# An antibody Fv on the helical face of RelE

The surface this antibody Fv covers is a mostly helical patch of RelE, an addiction module toxin from Nitrospirota. A proline and an arginine sit just past the turn between two helices, with alanines and leucines alongside and glutamates around the edges.

Target: MPSSKYRVRLLSIAEQDLEDLLSYVAAENPRAATELLDQIEARLEALQSHPFAGRVPHNPKLTALGYRVLVIDNYLIFYKVKSTVVLIYRILHGARDILHLLSE

Starting design: VH: QITLKESGPTLVKPTQTLTLTCTFSGFSGSLNEGVYSWIRQPPGKALEWLASILGKRAKVNNPSLKSRLTVTKDTSKNQVVLTMTNMDPVDTATYYCARLAKDEDDDFYTMVWGQGTLVTVSS VL: DIQMTQSPSSLSTSVGDRVTITCRASQGINNYLAWYQQKPGKAPKLLIYAASSLQSGVASRFSGSGSGTDFTFTISSLQPEDVATYFCQQELGLPYTFGQGTKLEIK

A model of the two together, with the target as the first chain:
Amino acid sequence: MPSSKYRVRLLSIAEQDLEDLLSYVAAENPRAATELLDQIEARLEALQSHPFAGRVPHNPKLTALGYRVLVIDNYLIFYKVKSTVVLIYRILHGARDILHLLSE
Amino acid sequence: QITLKESGPTLVKPTQTLTLTCTFSGFSGSLNEGVYSWIRQPPGKALEWLASILGKRAKVNNPSLKSRLTVTKDTSKNQVVLTMTNMDPVDTATYYCARLAKDEDDDFYTMVWGQGTLVTVSS
Amino acid sequence: DIQMTQSPSSLSTSVGDRVTITCRASQGINNYLAWYQQKPGKAPKLLIYAASSLQSGVASRFSGSGSGTDFTFTISSLQPEDVATYFCQQELGLPYTFGQGTKLEIK
Repeated sequence: MPSSKYRVRLLSIAEQDLEDLLSYVAAENPRAATELLDQIEARLEALQSHPFAGRVPHNPKLTALGYRVLVIDNYLIFYKVKSTVVLIYRILHGARDILHLLSE
Repeated sequence: QITLKESGPTLVKPTQTLTLTCTFSGFSGSLNEGVYSWIRQPPGKALEWLASILGKRAKVNNPSLKSRLTVTKDTSKNQVVLTMTNMDPVDTATYYCARLAKDEDDDFYTMVWGQGTLVTVSS
Repeated sequence: DIQMTQSPSSLSTSVGDRVTITCRASQGINNYLAWYQQKPGKAPKLLIYAASSLQSGVASRFSGSGSGTDFTFTISSLQPEDVATYFCQQELGLPYTFGQGTKLEIK
């Protein structure tokens, strides 16, 4: 079977998540914010060819909803694969109440 | 080598909105790489950081000026734009744009400055 | 905010003399400190970055040292063209903060 190239898209709230986390990190260390952005962009780009590279979440409710997760430092990128599109739902700090934020 | 140039009005009246544009040239890296800052210097006084932007829209503003500042980026034009509302004579200063990015020759970040533009706020 | 305290505020000395300017940060900034030269009406010119690294094209009489909170800038032999204001900047985090400057003059 020919390999597919997936299109990666961020939901509006995930774009806001990214802006918020980068602004927070930059206020402490602008260099670290630049490096984190580079890491996030590289991992998202890799999903175009490897959409299932993220792991299945440990929480069964999130798995039942179809989420997969990429881990970057203390941040979690939650996404779903729908047809040939990878939809980025949230980019969250690992200490937050993830189930509540994603169950809505 | 990256070159930065500030452009905009040199005279504004009190209460007006200032818009300054920083244009980047020199064919290195993406405008999304690095931290882009606006910094001002009142005559005879120390430099004061105003705001920074990285990525698409990640922003940090000087808290003392918070609601007066907007920074935006237009990657198609290689530009970073500062808007500052409700100008006052105390805002008279030379305004600089600057870029913090990794040096090509080593692992250290350095800041590159524009030439600056004097903005006078006067009746 | 990280406050930068620079000393002295002004200095008058002779050509050929050694000049020393100090900068103290209110908290540790590792080596994220830059030294600038600024002449009237001109943009700041970067001399030293990462506390001790000489910027390309800058004369070797300029040097920097220190880490953490205490930093020193030195001109080994003062030249007439070195008349300017010198200041430090911490580059660790936002807000970027600057020393108030040292005005250097020749007797």

Every structure and binding change here comes from a model's prediction of each variant's interface, not from measurement. Binder residues are marked heavy or light, and numbering runs sequentially along each chain. Each round is compared with the working design, the best so far.

## Heavy CDR2 and its neighboring loops

Q: Heavy Val60, in CDR2, lies against target Ser23, Ala26 and Ala27, while light Gly93, in CDR3, grazes target Ala27, Glu28 and Pro30. What happens with asparagine in place of Val60 and serine in place of Gly93?

A: The variant ranks far lower and has no reliable pose. Lost nonpolar contact or crowding at the glycine could be responsible, and this round cannot separate them.

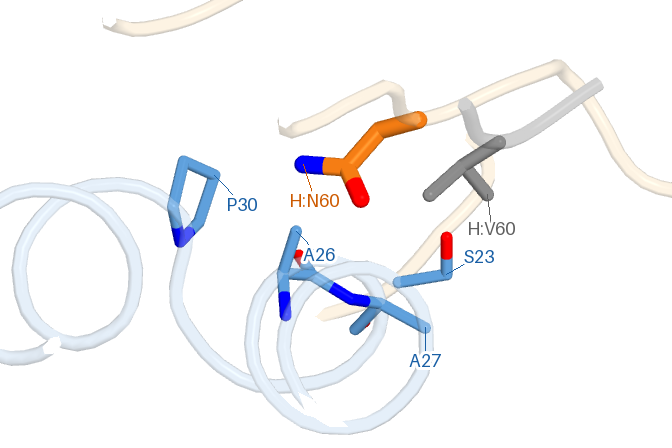
Asparagine in place of heavy Val60, overlaid on the earlier pose by target Ser23, Ala26 and Ala27, with the old side chain gray, the new orange and the target blue. The close-ups each come from a single predicted structure, whose polar contacts are dashed; the description keeps to bonds found in a majority of the models.

Q: Heavy Tyr109, in CDR3, rests on target Arg31 and hydrogen-bonds to Glu35. Light Leu92 brushes target Glu28 through Arg31. How about leucine in place of Tyr109 and valine in place of Leu92?

A: Predicted affinity is lower. The model cannot place the binder with confidence, but a flat ring may suit the arginine better than leucine does.

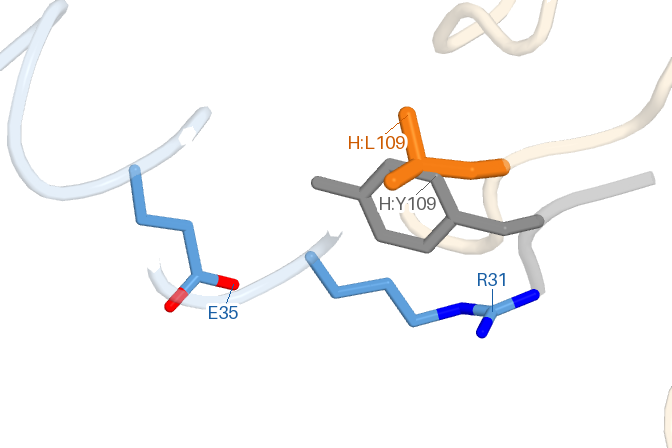
Leucine in place of heavy Tyr109, near target Arg31 and Glu35.

Q: Heavy Asn32, in CDR1, and heavy Gly55, in CDR2, only just reach target Leu37. What follows from proline in place of Asn32 and serine in place of Gly55?

A: The calculation strongly disfavors the pair and leaves the pose uncertain. Such faint contacts do not explain the drop, though both mutations restrict the backbone and might reshape the loops.

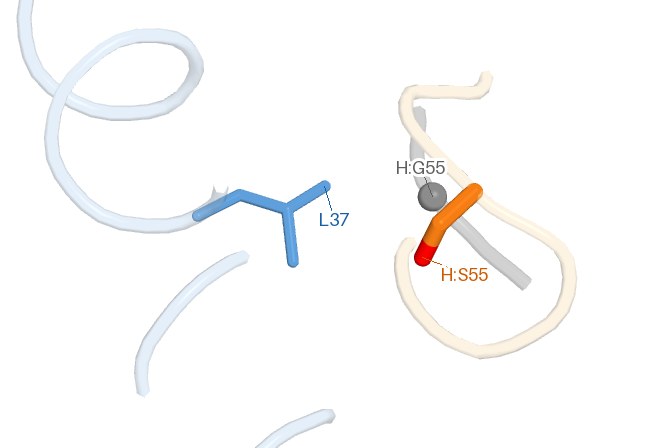
Serine in place of heavy Gly55, near target Leu37.

Q: Heavy Leu54 contacts target Ala33, and light Tyr32, in CDR1, leans on target Arg31. What if we put isoleucine in place of Leu54 and arginine in place of Tyr32?

A: This design is predicted to bind far worse, with no dependable pose. The two arginines may repel each other, and isoleucine's branch near the backbone may fit poorly.

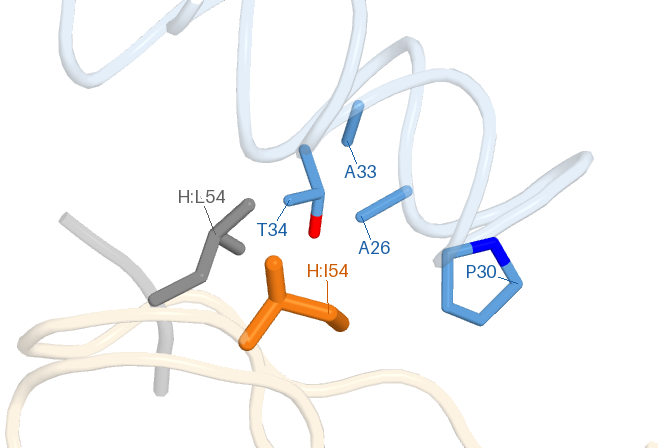
Isoleucine in place of heavy Leu54, among target Ala26, Pro30, Ala33 and Thr34.

Q: Heavy Val35, in CDR1, touches target Pro30. How does isoleucine in place of Val35 fare alongside glutamate in place of light Tyr32, the ring against target Arg31?

A: It ranks far lower, and no trustworthy pose emerges. An opposite charge may be a poor substitute for a ring's broad contact with the arginine.

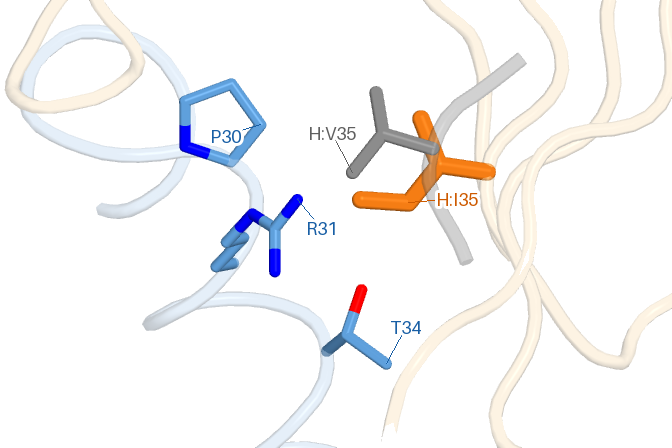
Isoleucine in place of heavy Val35, near target Pro30, Arg31 and Thr34.

## The acidic edges

Q: Heavy Arg57 forms salt bridges with target Glu15 and Glu19, while heavy Tyr109 meets target Arg31 and Glu35. What does histidine in place of each do?

A: The pair is disfavored by the calculation. Heavy His57 touches target Glu19 but makes neither salt bridge. Heavy His109 lies against target Arg31 and Glu35 and hydrogen-bonds to Thr34, which heavy Leu54 now also reaches. Histidine is mostly neutral, so lost charge pairing plausibly outweighs these gains.

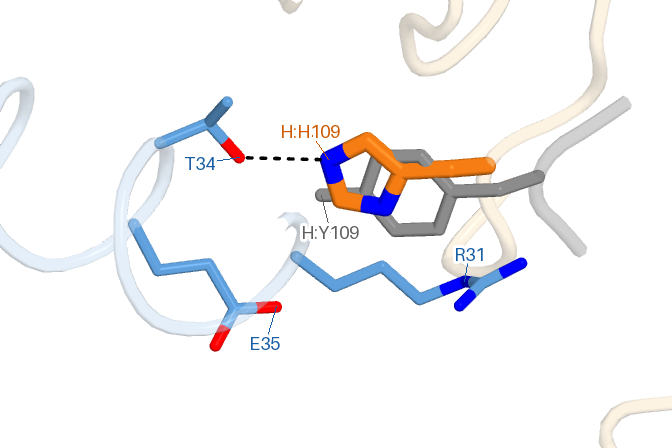
Histidine in place of heavy Tyr109, by target Arg31, Thr34 and Glu35.

Q: Now take lysine in place of heavy Arg57, the partner of target Glu15 and Glu19, and tyrosine in place of light Gly93, which skims the target's turn. Where does that rank?

A: Far lower, without a settled pose. Lysine keeps the charge but has less reach, and tyrosine may be too bulky for the glycine's position.

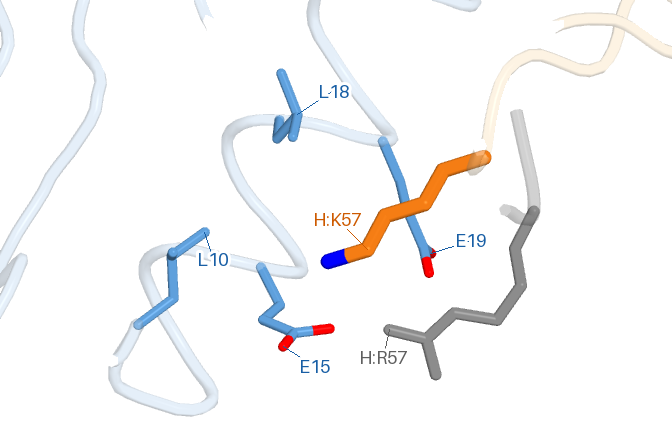
Lysine in place of heavy Arg57, overlaid on the earlier pose by target Glu15 and Glu19.

Q: Heavy Glu33 has no steady contact with the target, whereas heavy Tyr109 engages target Arg31 and Glu35. What comes of aspartate in place of Glu33 and phenylalanine in place of Tyr109?

A: Predicted affinity is higher, and both mutations enter the working design. Heavy Phe109 covers target Arg31 and Thr34, giving up the bond to Glu35, which suggests the ring matters more than the hydroxyl. Heavy Asp33 makes no steady contact either, but could act indirectly.

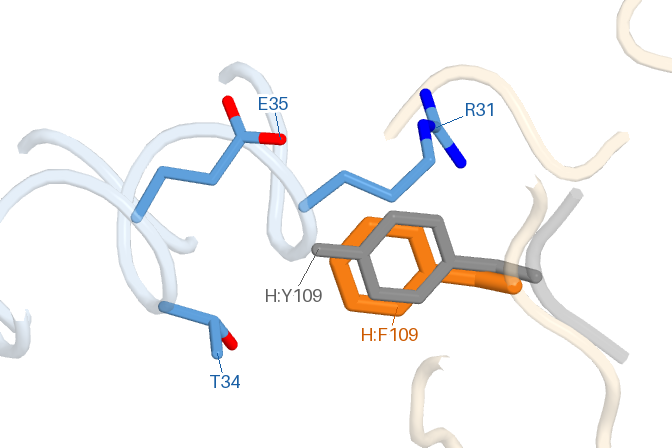
Phenylalanine in place of heavy Tyr109, by target Arg31, Thr34 and Glu35.

## The turn between the helices

Q: The backbone of light Leu92 now hydrogen-bonds to target Arg31, and light Gly93 still skims the turn. What about serine in place of both?

A: Binding is predicted to be far worse, and the pose is unresolved. Serine can make the same backbone bond, so the trouble may be a change in loop shape.

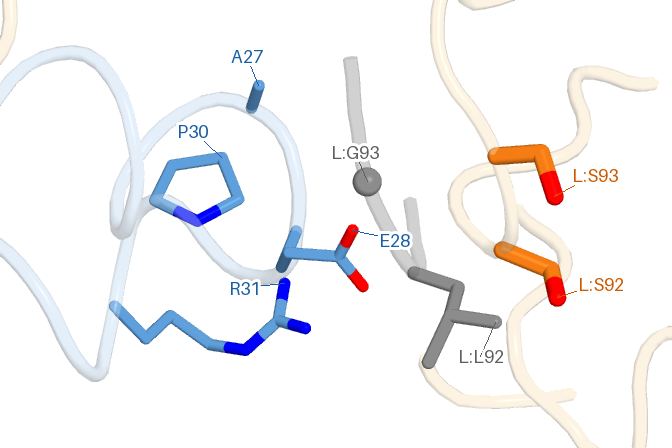
Serine in place of light Leu92 and Gly93, overlaid on the earlier pose by target Ala27, Glu28, Pro30 and Arg31.

Q: Heavy Val60 still meets target Ser23, Ala26 and Ala27, with light Gly93 at the turn. How does this working design take asparagine in place of Val60 and serine in place of Gly93?

A: The pair again ranks far lower and gives no reliable pose. Which mutation is responsible remains open.

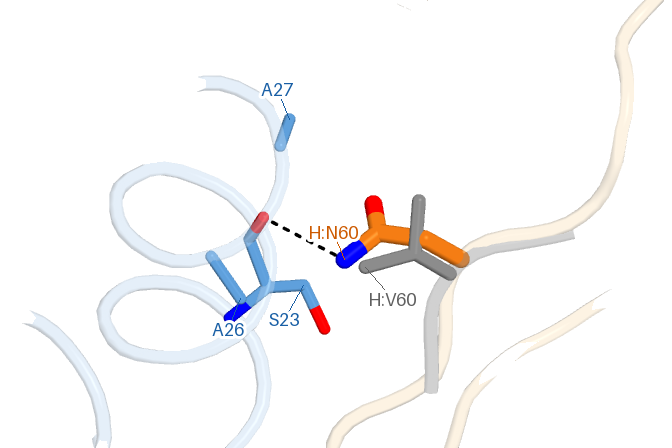
Asparagine in place of heavy Val60, near target Ser23, Ala26 and Ala27.

Q: Light Tyr96, in CDR3, sits against target Pro30. What if tryptophan in place of Tyr96 accompanies asparagine in place of heavy Val60, on that same serine and alanine patch?

A: The variant is predicted to bind better and becomes the working design. Heavy Asn60 touches target Ser23 and hydrogen-bonds to its backbone, while light Trp96 stays on target Pro30. Target Arg31 gains contact with heavy Leu100 and a salt bridge with light Glu91, but loses its bond to light Leu92.

The new backbone bond or the larger ring could explain the gain. Since asparagine is tolerated here, light Ser93 becomes the likelier cause of the earlier drops.

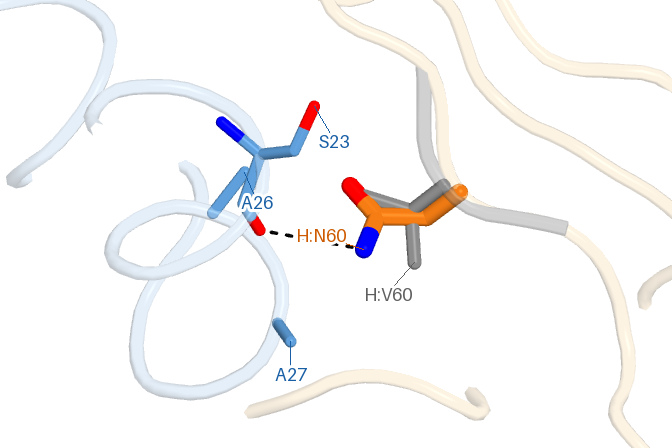
Asparagine in place of heavy Val60, beside target Ser23, Ala26 and Ala27.

Q: With heavy Leu100, in CDR3, on target Arg31 and light Trp96 on target Pro30, what does phenylalanine in place of each bring?

A: It ranks higher, and both are carried forward. Heavy Phe100 spans target Pro30 and Arg31, and light Phe96 keeps the proline contact. Light Leu92 regains its bond, while light Glu91 loses its salt bridge and light Leu94 leaves the proline. Aromatic faces suit both proline and arginine, which may account for the improvement.

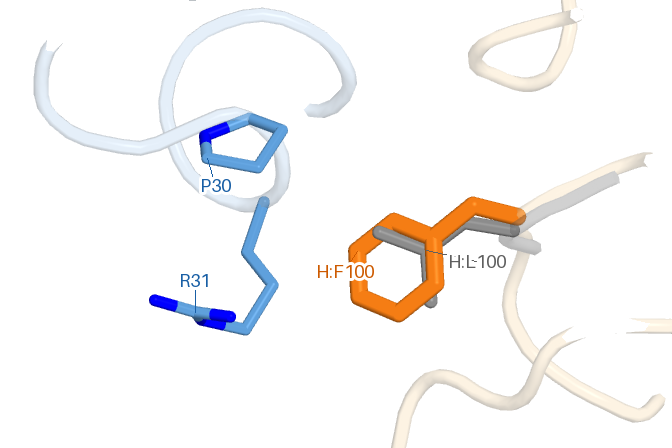
Phenylalanine in place of heavy Leu100, by target Pro30 and Arg31.

## Around target Pro30, Arg31 and Thr34

Q: Heavy Phe109 covers target Arg31 and Thr34, and light Tyr32 also flanks that arginine. What happens with methionine in place of Phe109 and isoleucine in place of Tyr32?

A: Predicted affinity is far lower, with no convincing pose. Two rings leave together, so nonpolar character without a flat face may be insufficient here.

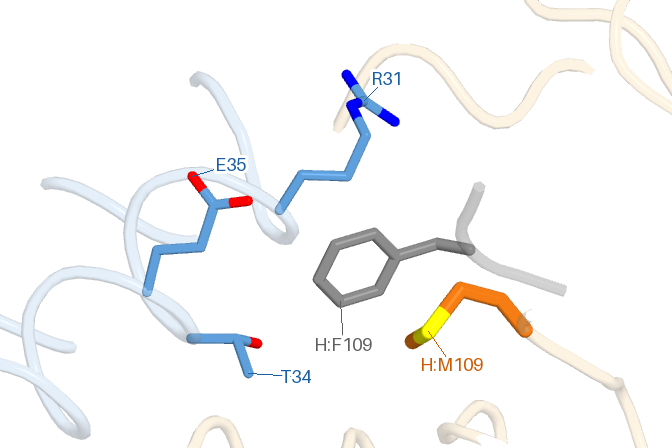
Methionine in place of heavy Phe109, overlaid on the earlier pose by target Arg31, Thr34 and Glu35.

Q: Light Leu92 bonds through its backbone to target Arg31, and light Phe96 meets target Pro30. How about phenylalanine in place of Leu92 and tyrosine in place of Phe96?

A: The calculation strongly disfavors them, and the binder's placement is uncertain. Earlier working designs accommodate light Tyr96, so the bulk of light Phe92 is suspect, although the tyrosine may fit differently with heavy Phe100 present.

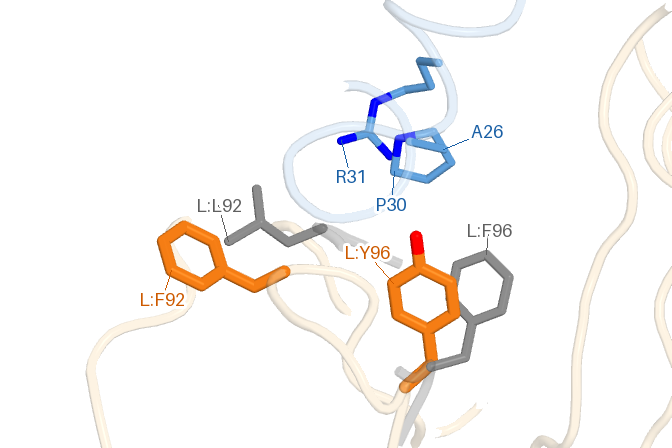
Phenylalanine in place of light Leu92 and tyrosine in place of light Phe96, overlaid on the earlier pose by target Ala26, Pro30 and Arg31.

Q: Consider glutamate in place of light Tyr32, against target Arg31, with serine in place of light Gly93, grazing the turn. Which way does the prediction go?

A: The variant ranks far lower. Light Glu32 forms a salt bridge with target Arg31, light Ser93 contacts target Glu28, and heavy Asn32 hydrogen-bonds to target Glu41. However, heavy Arg57 loses its salt bridge to target Glu19, heavy Asn60 its packing against target Ser23, and light Leu92 its backbone bond. The binder seems to shift, at a cost the new contacts do not repay.

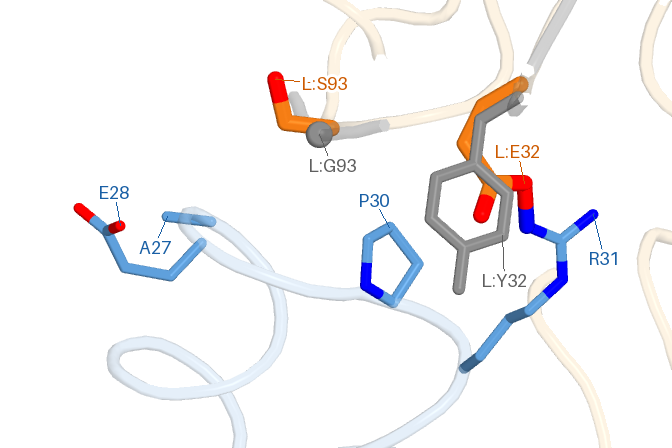
Serine in place of light Gly93 and glutamate in place of light Tyr32, by target Ala27, Glu28, Pro30 and Arg31.

Q: Heavy Asp105, in CDR3, has no steady target contact, and light Gly93 has only its faint ones at the turn. What follows from glutamate in place of Asp105 and serine in place of Gly93?

A: This design is predicted to bind far worse. Light Ser93 merely brushes the same residues. Light Glu91 regains its salt bridge and light Leu94 its proline contact, but heavy Asn60's packing and light Leu92's bond disappear again. The repeated losses suggest that serine disturbs how the binder sits.

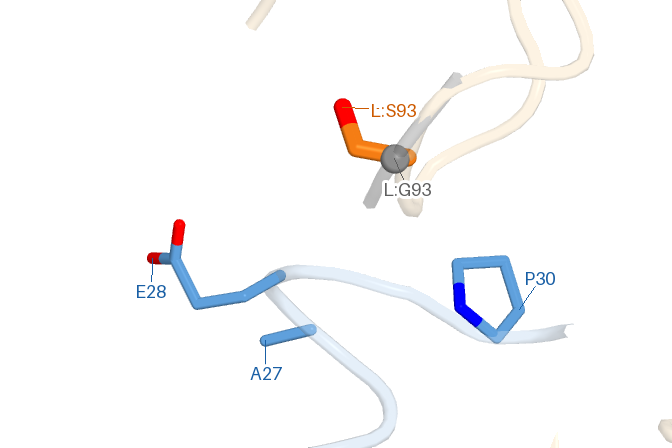
Serine in place of light Gly93, near target Ala27, Glu28 and Pro30.

Q: Heavy Leu54 now nestles among target Leu22, Ala33, Thr34 and Leu37, and light Tyr32 remains on target Arg31. What about proline in place of Leu54 and isoleucine in place of Tyr32?

A: The pair ranks far lower and yields no dependable pose. Proline probably fills less of this largely nonpolar patch and may bend the loop, while the arginine again loses a ring.

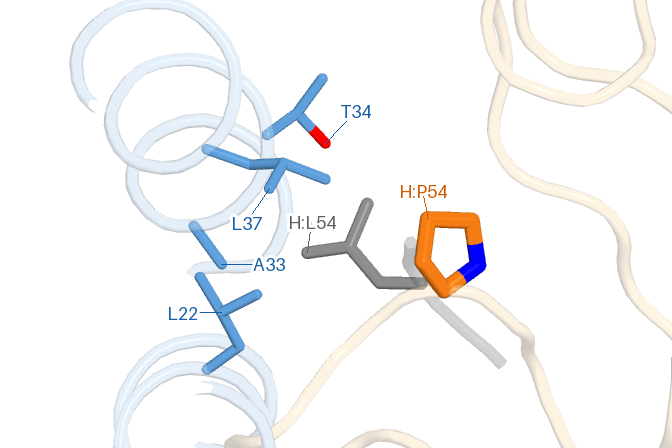
Proline in place of heavy Leu54, overlaid on the earlier pose by target Leu22, Ala33, Thr34 and Leu37.

Q: Heavy Val35 and light Phe96 both touch target Pro30. What results from isoleucine in place of Val35 and tryptophan in place of Phe96?

A: Predicted affinity is about the same, so the working design stays. Both keep the proline contact, and heavy Ile35 also reaches target Thr34. Target Arg31 trades its bond with light Leu92 for a salt bridge with light Glu91, perhaps an even exchange. Isoleucine's tolerance here points to light Glu32 as the problem in their earlier pairing.

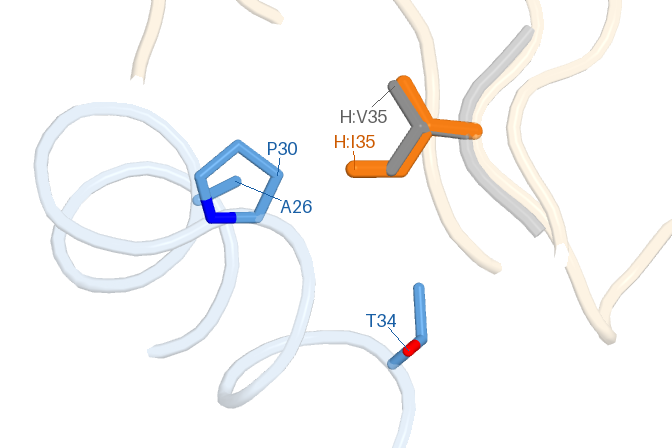
Isoleucine in place of heavy Val35, near target Ala26, Pro30 and Thr34.

## The whole interface

The best design carries heavy Asp33, Asn60, Phe100 and Phe109, with light Phe96. It ranks far higher than the start, and its interface is predicted with confidence.

Final design: VH: QITLKESGPTLVKPTQTLTLTCTFSGFSGSLNDGVYSWIRQPPGKALEWLASILGKRAKNNNPSLKSRLTVTKDTSKNQVVLTMTNMDPVDTATYYCARFAKDEDDDFFTMVWGQGTLVTVSS VL: DIQMTQSPSSLSTSVGDRVTITCRASQGINNYLAWYQQKPGKAPKLLIYAASSLQSGVASRFSGSGSGTDFTFTISSLQPEDVATYFCQQELGLPFTFGQGTKLEIK

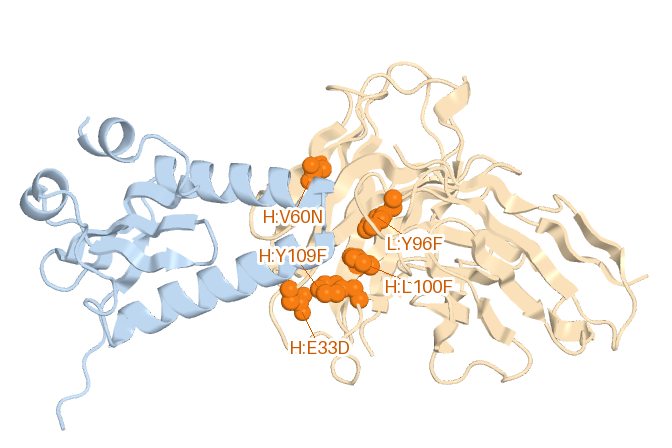
The final complex, with the target pale blue, the binder pale orange and side chains that differ from the start as orange spheres.

Because mutations come in pairs, preferences at single positions are inferences. The predictions favor aromatic rings around target Pro30 and Arg31: phenylalanine at heavy 100 and 109, tyrosine at light 32, and phenylalanine or tryptophan at light 96. Valine or isoleucine at heavy 35 also meets the proline, while the backbones of light Glu91 and Leu92 hold the arginine.

Along the helices, they favor heavy Leu54 on the nonpolar patch, heavy Arg57 opposite target Glu19, and heavy Asn60 bonding to the backbone of target Ser23. Light Leu94 covers target Ala26 and Ala27.

They disfavor the variants that add a side chain at light Gly93, replace light Leu92 or heavy Leu54 or Arg57, introduce proline into the heavy loops, or strip a ring from beside target Arg31, even when a salt bridge takes its place.